# Designing a nanobody against a Nocardia Roadblock/LAMTOR2 protein

The target is a Roadblock/LAMTOR2 domain-containing protein from Nocardia.

Target sequence, possibly a single domain: MVAWRETASDLAQSDLDGLLDEALTVAEQRLTEHGQLVPFGLVVDRKGTTQLITAEAAGATQSLALGTAAIGAMRSRIRAAALVVDVRLPDTGGDGVEVFLEHAEGIALTVLEPYRLEGENLSVSPLEASTAQRRIWR

Starting nanobody, numbered sequentially along the chain: QVQLQESGGGLVEAGGSLRLSCLGSGLISSLNAVGWFRQAPGKEREFVASIRWRSGLLNYADSVKGRFTISRDNAKNTVYLQMSSLKPEDTAVYYCAGRPGILLTVWGQGTQVTVSS

The predicted pose of the binder on its target:
Amino acid sequence: MVAWRETASDLAQSDLDGLLDEALTVAEQRLTEHGQLVPFGLVVDRKGTTQLITAEAAGATQSLALGTAAIGAMRSRIRAAALVVDVRLPDTGGDGVEVFLEHAEGIALTVLEPYRLEGENLSVSPLEASTAQRRIWR
Amino acid sequence: QVQLQESGGGLVEAGGSLRLSCLGSGLISSLNAVGWFRQAPGKEREFVASIRWRSGLLNYADSVKGRFTISRDNAKNTVYLQMSSLKPEDTAVYYCAGRPGILLTVWGQGTQVTVSS
């Protein structure tokens, strides 16, 4: 997991660390307030400003596909992106917030935050991360 | 880089209370999360409590729910662990920990808490 930092610029590390923090902040707030998480995206433009990307569709898979396409159409104007989705965890039967992260410098990661939501009480478990295939910057 | 320094440990009788402090040498608000872990002799370090800085999400180990409270004071660049209804099994070295980025952790030096019966 630390290997990606060995080849990443300071800017890419800062962008991806900040994107993850923002993604989890939004996801945790939505889970707490609404009891569920609809897929969403975040992008960092070339000036370093983070923006929320929403795409509404009939289901989560279609919403994620629309979000990915919308972000792809922006790739020349942005330098980093995240896609955030609620996933079922087969090992525990529980749920997780899955954050895909990609940087224009050629880095892609997936981060998972396992969670339990009991009524209005959200609790989380330690993050898990792995390298991922690029989806936005070929 | 943020460095973390714990204080407030000591000897206390069962049923008593202590408040631990974690002071940052740099802005503690730059960390994604800050929390407390503990390690008793011969045991692995275990999670106690944490705060996700921006969302405000608090998380507690089952063994301390209802007895321990994590909080922060941004003006003092400090995170606290208020411990009450202490039990001998809470005896451990307590460590403050912070997450500056994806799967990175910075640790304090630890402060000893001893709960006598």

All structures and binding effects described here come from computer prediction, not laboratory measurement.

## Step 1: I102->E

The binder's I102, in CDR3, rests against the target's W4, L16, D17 and L20, and its backbone hydrogen-bonds to R5 and D17. Can glutamate take its place?

Result: The mutation is predicted to be very harmful, and no reliable binding pose emerges. A negative charge probably fits poorly in this largely hydrophobic patch beside D17.

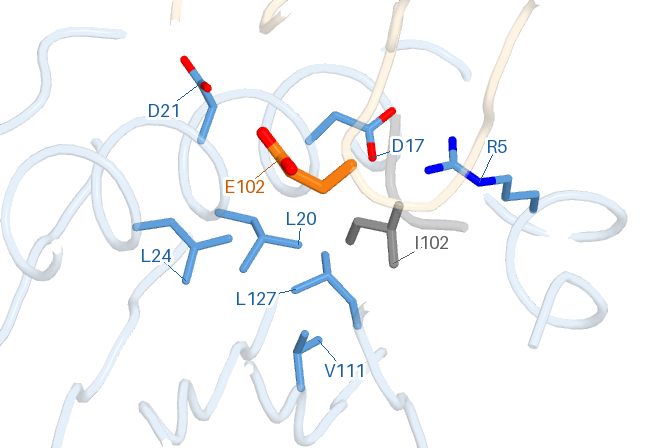
I102->E near the target's R5, D17 and L20, with the old side chain gray, the new one orange and target residues blue. The close-ups each come from a single predicted structure, whose polar contacts are dashed; a bond that most other predictions lack is treated as absent in the text.

## Step 2: L58->W

In the binder's CDR2, L58 only grazes the target's L122. What does a much larger side chain do?

Result: Predicted affinity is lower. Tryptophan merely brushes the target's S123 and V124. The binder's R52 gains a salt bridge to the target's E113, but its L103 loses contact with L127. The added bulk seems to buy little packing.

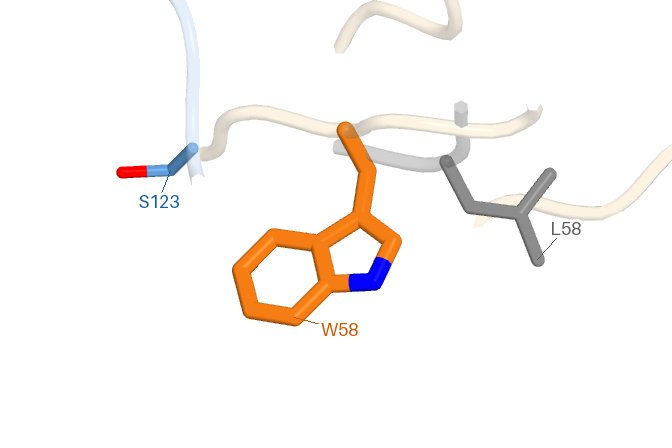
L58->W beside the target's S123.

## Step 3: R54->Y

The binder's R54, also in CDR2, forms salt bridges with the target's D21 and E22 and lies against T25. Can tyrosine stand in?

Result: This is expected to hurt badly, leaving no dependable pose. Tyrosine can hydrogen-bond, but it lacks the positive charge that these acidic residues probably favor.

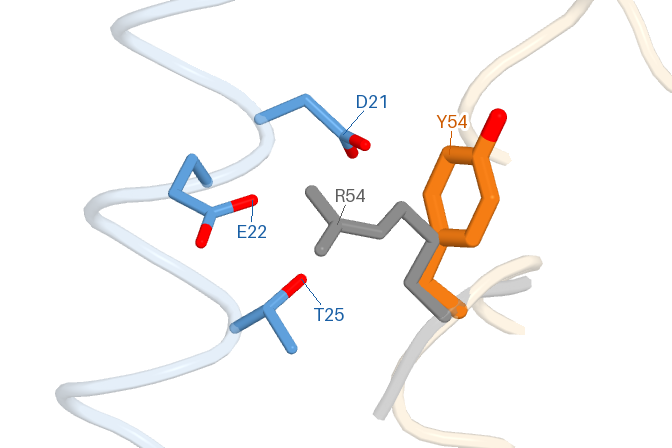
R54->Y with the target's D21, E22 and T25.

## Step 4: R54->L

What if leucine replaces that same arginine, opposite the target's D21, E22 and T25?

Result: Predicted affinity is far lower, and the pose is again uncertain. Hydrophobic bulk apparently cannot replace the salt bridges.

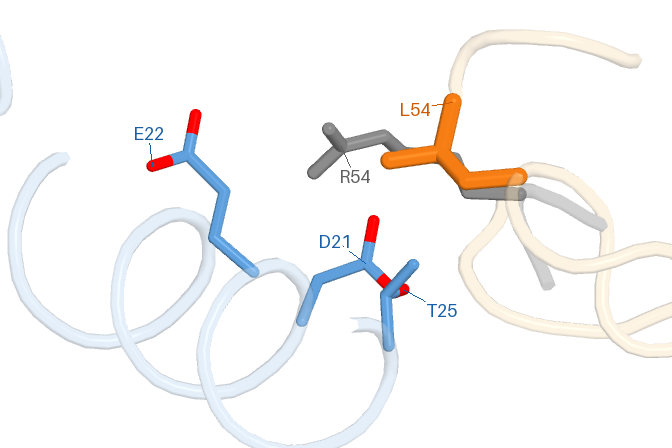
R54->L with the target's D21, E22 and T25.

## Step 5: L31->F, N32->Y, R54->K and L58->T

In the binder's CDR1, L31 has no stable contact and N32 leans on the target's D21. Its R54 pairs with D21 and E22, and its L58 grazes L122. How do these mutations fare together?

Result: The set is predicted to be very harmful, with no convincing pose. No single mutation can be blamed, and the starting design remains the current lead.

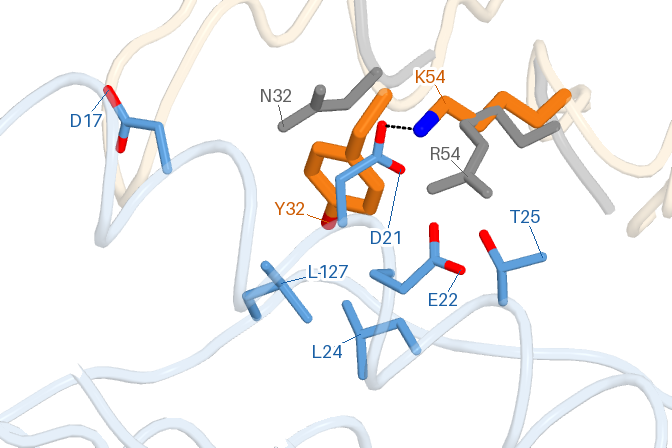
R54->K and N32->Y near the target's D17, D21, E22 and T25.

## Step 6: A33->W

The binder's A33, in CDR1, makes no lasting contact with the target. Is there room for tryptophan?

Result: The mutation is expected to help, and this design becomes the current lead. W33 only brushes the target's V124, but the pose shifts. The binder's framework now joins in, with F37 against the target's P126 and F47 against S123 and V124.

In exchange, the binder's R54 loses its salt bridge to E22, S55 its hydrogen bond to E28, and R52 its packing against E28. The benefit probably comes from the repositioning more than from tryptophan's own contact.

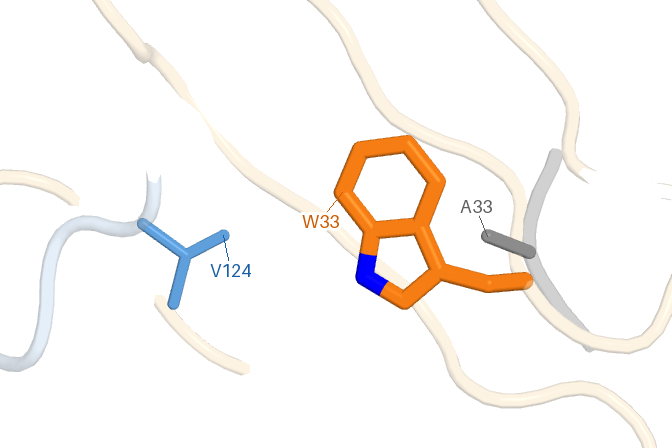
A33->W beside the target's V124.

## Step 7: L57->I

In the current lead, L57 of CDR2 sits against the target's T25 and Q29. Does moving the side chain's branch point matter?

Result: Predicted affinity is lower. The pose shifts, placing I57 against the target's E28, L122, S123 and V124. The binder's R52 and R54 recover contacts with E28 and E22 respectively, but F37 and F47 lose their packing, which may be the greater cost.

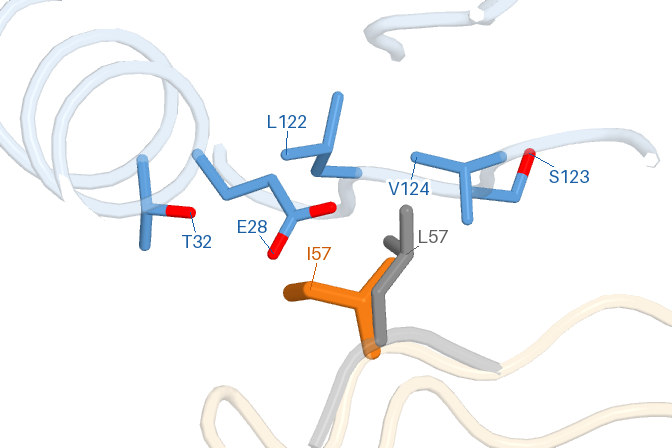
L57->I near the target's E28, L122, S123 and V124, with the old binder laid onto the new pose.

## Step 8: P100->K

The binder's P100, in CDR3, lightly touches the target's D17. How does lysine fare near this acid?

Result: It is predicted to be very harmful. K100 forms no salt bridge and only skims the target's R5. The binder's I102 loses packing on D17, its L57 trades T25 for E28, and its R54 regains E22. A long, positive side chain near R5 may unsettle the loop.

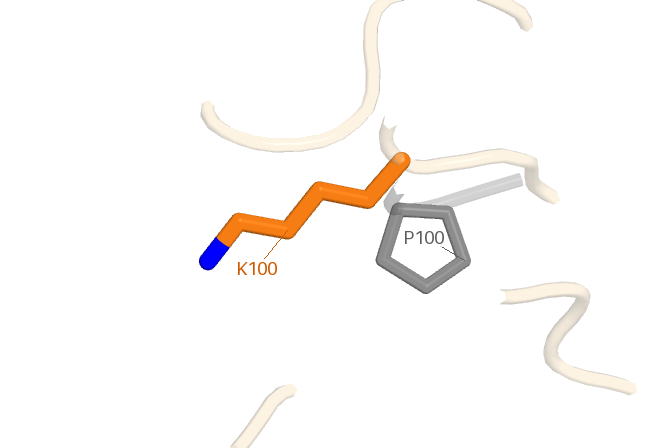
P100->K, with no target residue close enough to be drawn.

## Step 9: R54->K

In the current lead, the binder's R54 only skims the target's G18 and D21. What does lysine do on its own?

Result: Predicted affinity is higher, and K54 is carried forward alongside W33. It just touches the target's D21, while the binder's I102 loses packing on D17, so the contacts do not explain the gain. Lysine does keep the charge that tyrosine and leucine lacked, although those mutations and step 5 were tried before the pose shifted.

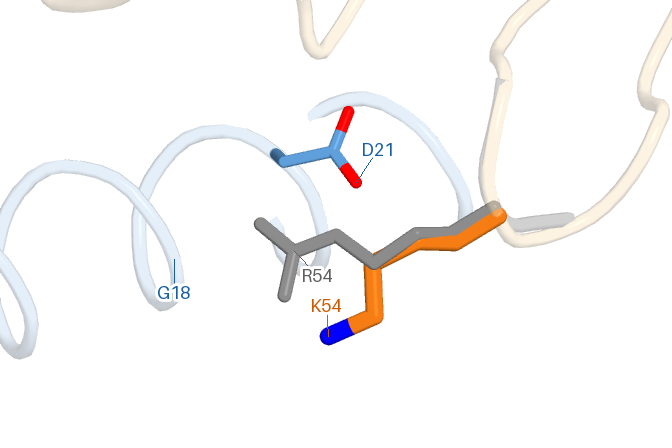
R54->K with the target's G18 and D21.

## Step 10: N32->Q

The binder's N32 still leans on the target's D21. What happens when its amide reaches one carbon further?

Result: This is expected to hurt substantially. Q32 keeps D21 and hydrogen-bonds to the target's D17 backbone, while the binder's K65 and I102 gain contacts with N121 and D17. However, its R52 loses a salt bridge to E113 and its L57 leaves T25. Those losses may outweigh the gains.

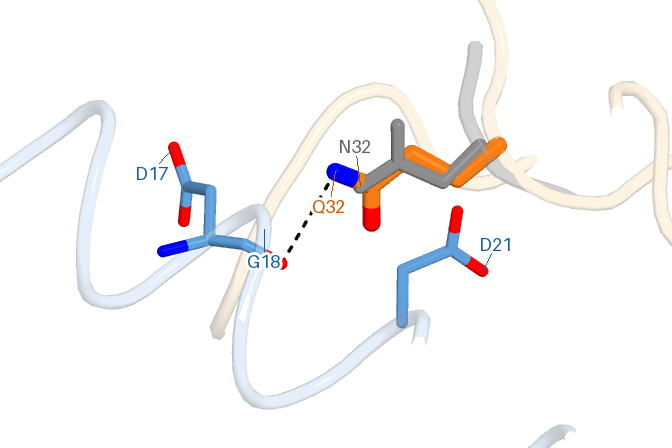
N32->Q with the target's D17, G18 and D21.

## Step 11: L57->N

Can a small polar residue replace the binder's L57 against the target's T25 and Q29?

Result: The swap is predicted to be harmless, with no clear gain, so the current lead keeps leucine. N57 only brushes the target's T25, E28 and Q29. Close packing here seems dispensable, and isoleucine's effect may have come from moving the pose.

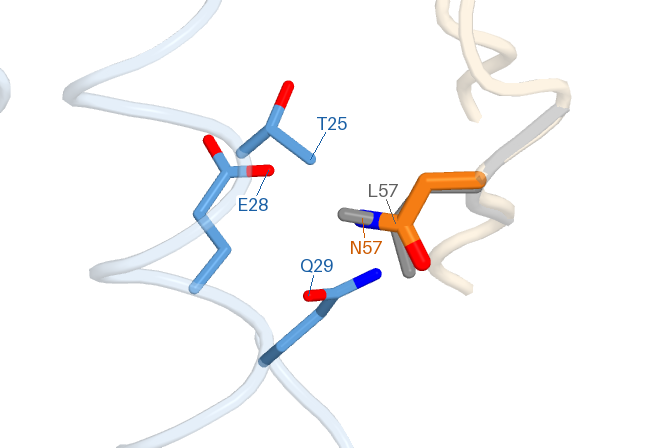
L57->N with the target's T25, E28 and Q29.

## Step 12: N32->Q, L57->M, P100->A and L103->V

The binder's N32 contacts the target's D21, its L57 meets T25 and Q29, and its P100 grazes D17. Its L103, in CDR3, lies against M1, E128 and A129. What does changing them all do?

Result: The combination is predicted to be helpful, and all four mutations enter the current lead. Q32 again touches the target's D21 and bonds to the D17 backbone, and M57 packs against E28 and Q29. A100 has no stable contact, and V103 just reaches M1 and A129.

None can be credited individually. Glutamine alone was expected to hurt, but here the binder's R52 keeps its bridge to the target's E113, so context probably matters.

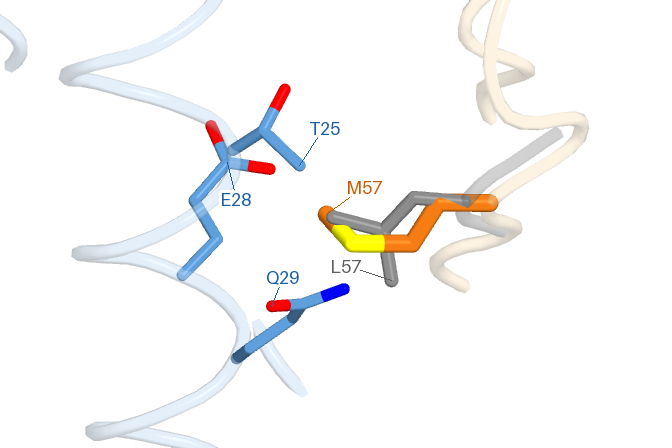
L57->M with the target's T25, E28 and Q29.

## Step 13: R99->I

The binder's R99, in CDR3, packs against the target's L127. Does isoleucine suit that hydrophobic neighbor?

Result: Predicted affinity falls sharply, and no trustworthy pose remains. Arginine's reach, or its charge near the target's E113, may matter more than its packing suggests.

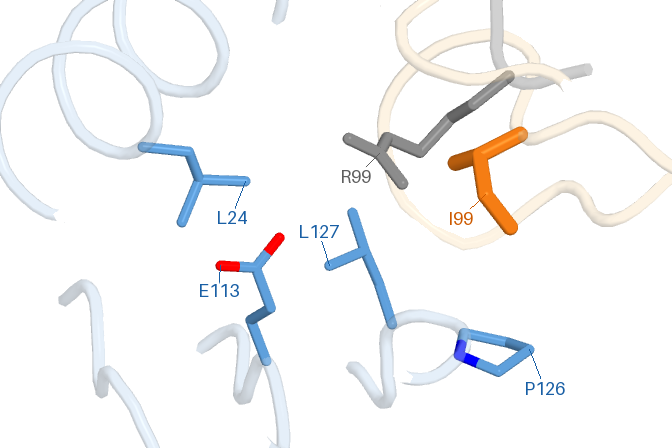
R99->I with the target's L24, E113, P126 and L127.

## Step 14: I102->D

The binder's I102 now nestles among the target's W4, L16, L20, L101 and L109, with backbone hydrogen bonds to R5 and D17. Can aspartate fit?

Result: It is expected to hurt severely, and the pose becomes unreliable. As with glutamate, burying a charge among hydrophobic residues is the likely cost.

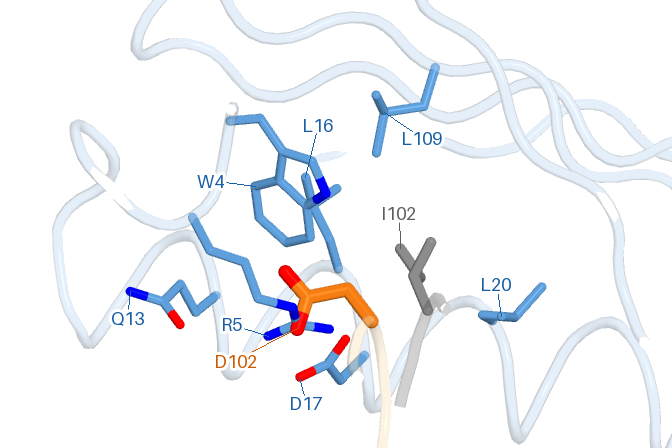
I102->D near the target's W4, L16, D17, L20 and L109, with the variant laid onto the earlier design's pose.

## Step 15: R52->Q

In CDR2, the binder's R52 forms salt bridges with the target's D21, E28 and E113 and lies along L24 and T25. Is a neutral polar side chain enough?

Result: Glutamine is predicted to be very harmful, yielding no credible pose. It is shorter and uncharged, so it probably cannot link these acids.

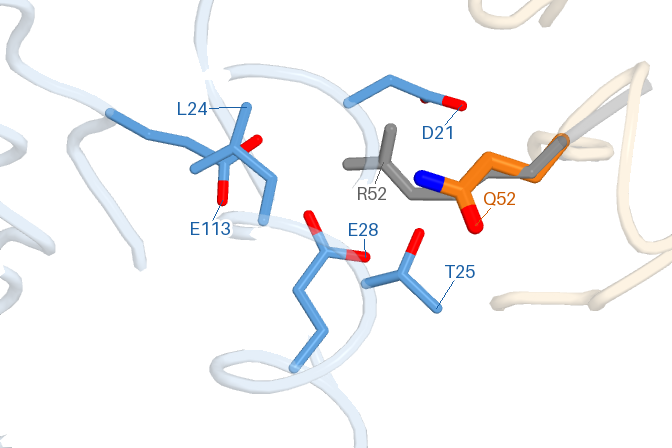
R52->Q with the target's D21, L24, T25, E28 and E113, the variant laid onto the earlier design's pose.

## Step 16: R52->F

The binder's R52 touches the target's L24 and T25 as well as those acids. Can an aromatic ring serve instead?

Result: Predicted affinity is much lower, with no settled pose. Both replacements suggest that this site needs a positive charge.

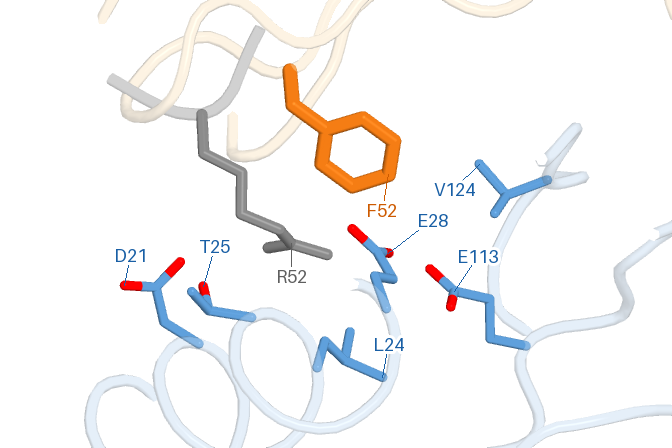
R52->F with the target's D21, L24, T25, E28, E113 and V124.

## What the predictions favor

The best design comes from step 12 and carries N32->Q, A33->W, R54->K, L57->M, P100->A and L103->V. Its predicted affinity is far higher than the start's, and its interface is modelled with confidence.

Final sequence: QVQLQESGGGLVEAGGSLRLSCLGSGLISSLQWVGWFRQAPGKEREFVASIRWKSGMLNYADSVKGRFTISRDNAKNTVYLQMSSLKPEDTAVYYCAGRAGIVLTVWGQGTQVTVSS

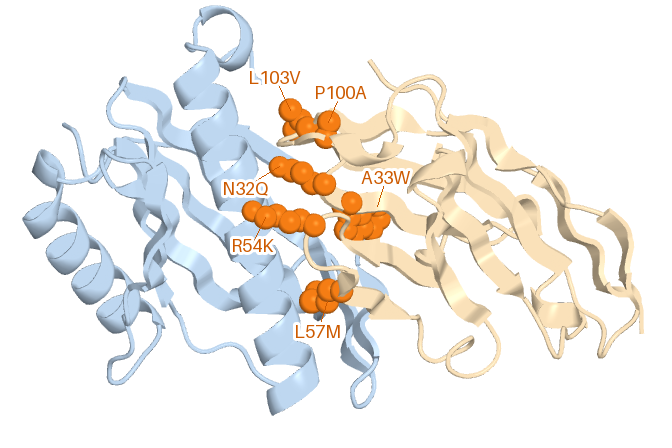
The final complex, with the target pale blue, the binder pale orange and side chains that differ from the start as orange spheres.

The predictions favor a binder with R52 among the target's D21, E28 and E113, a hydrophobic I102 in the patch around W4, L16 and L20, and R99 against L127. They also favor W33, whose accompanying pose sets the binder's F37 and F47 against the target's S123, V124 and P126.

At binder position 54 they favor a positive side chain, with lysine preferred after the pose shift. Position 57 accepts leucine or asparagine, while M57, Q32, A100 and V103 are favored only as a group.

They argue against acids at binder position 102, neutral residues at 52 or, in the starting pose, at 54, isoleucine at 57 or 99, tryptophan at 58, lysine at 100, and glutamine at 32 on its own.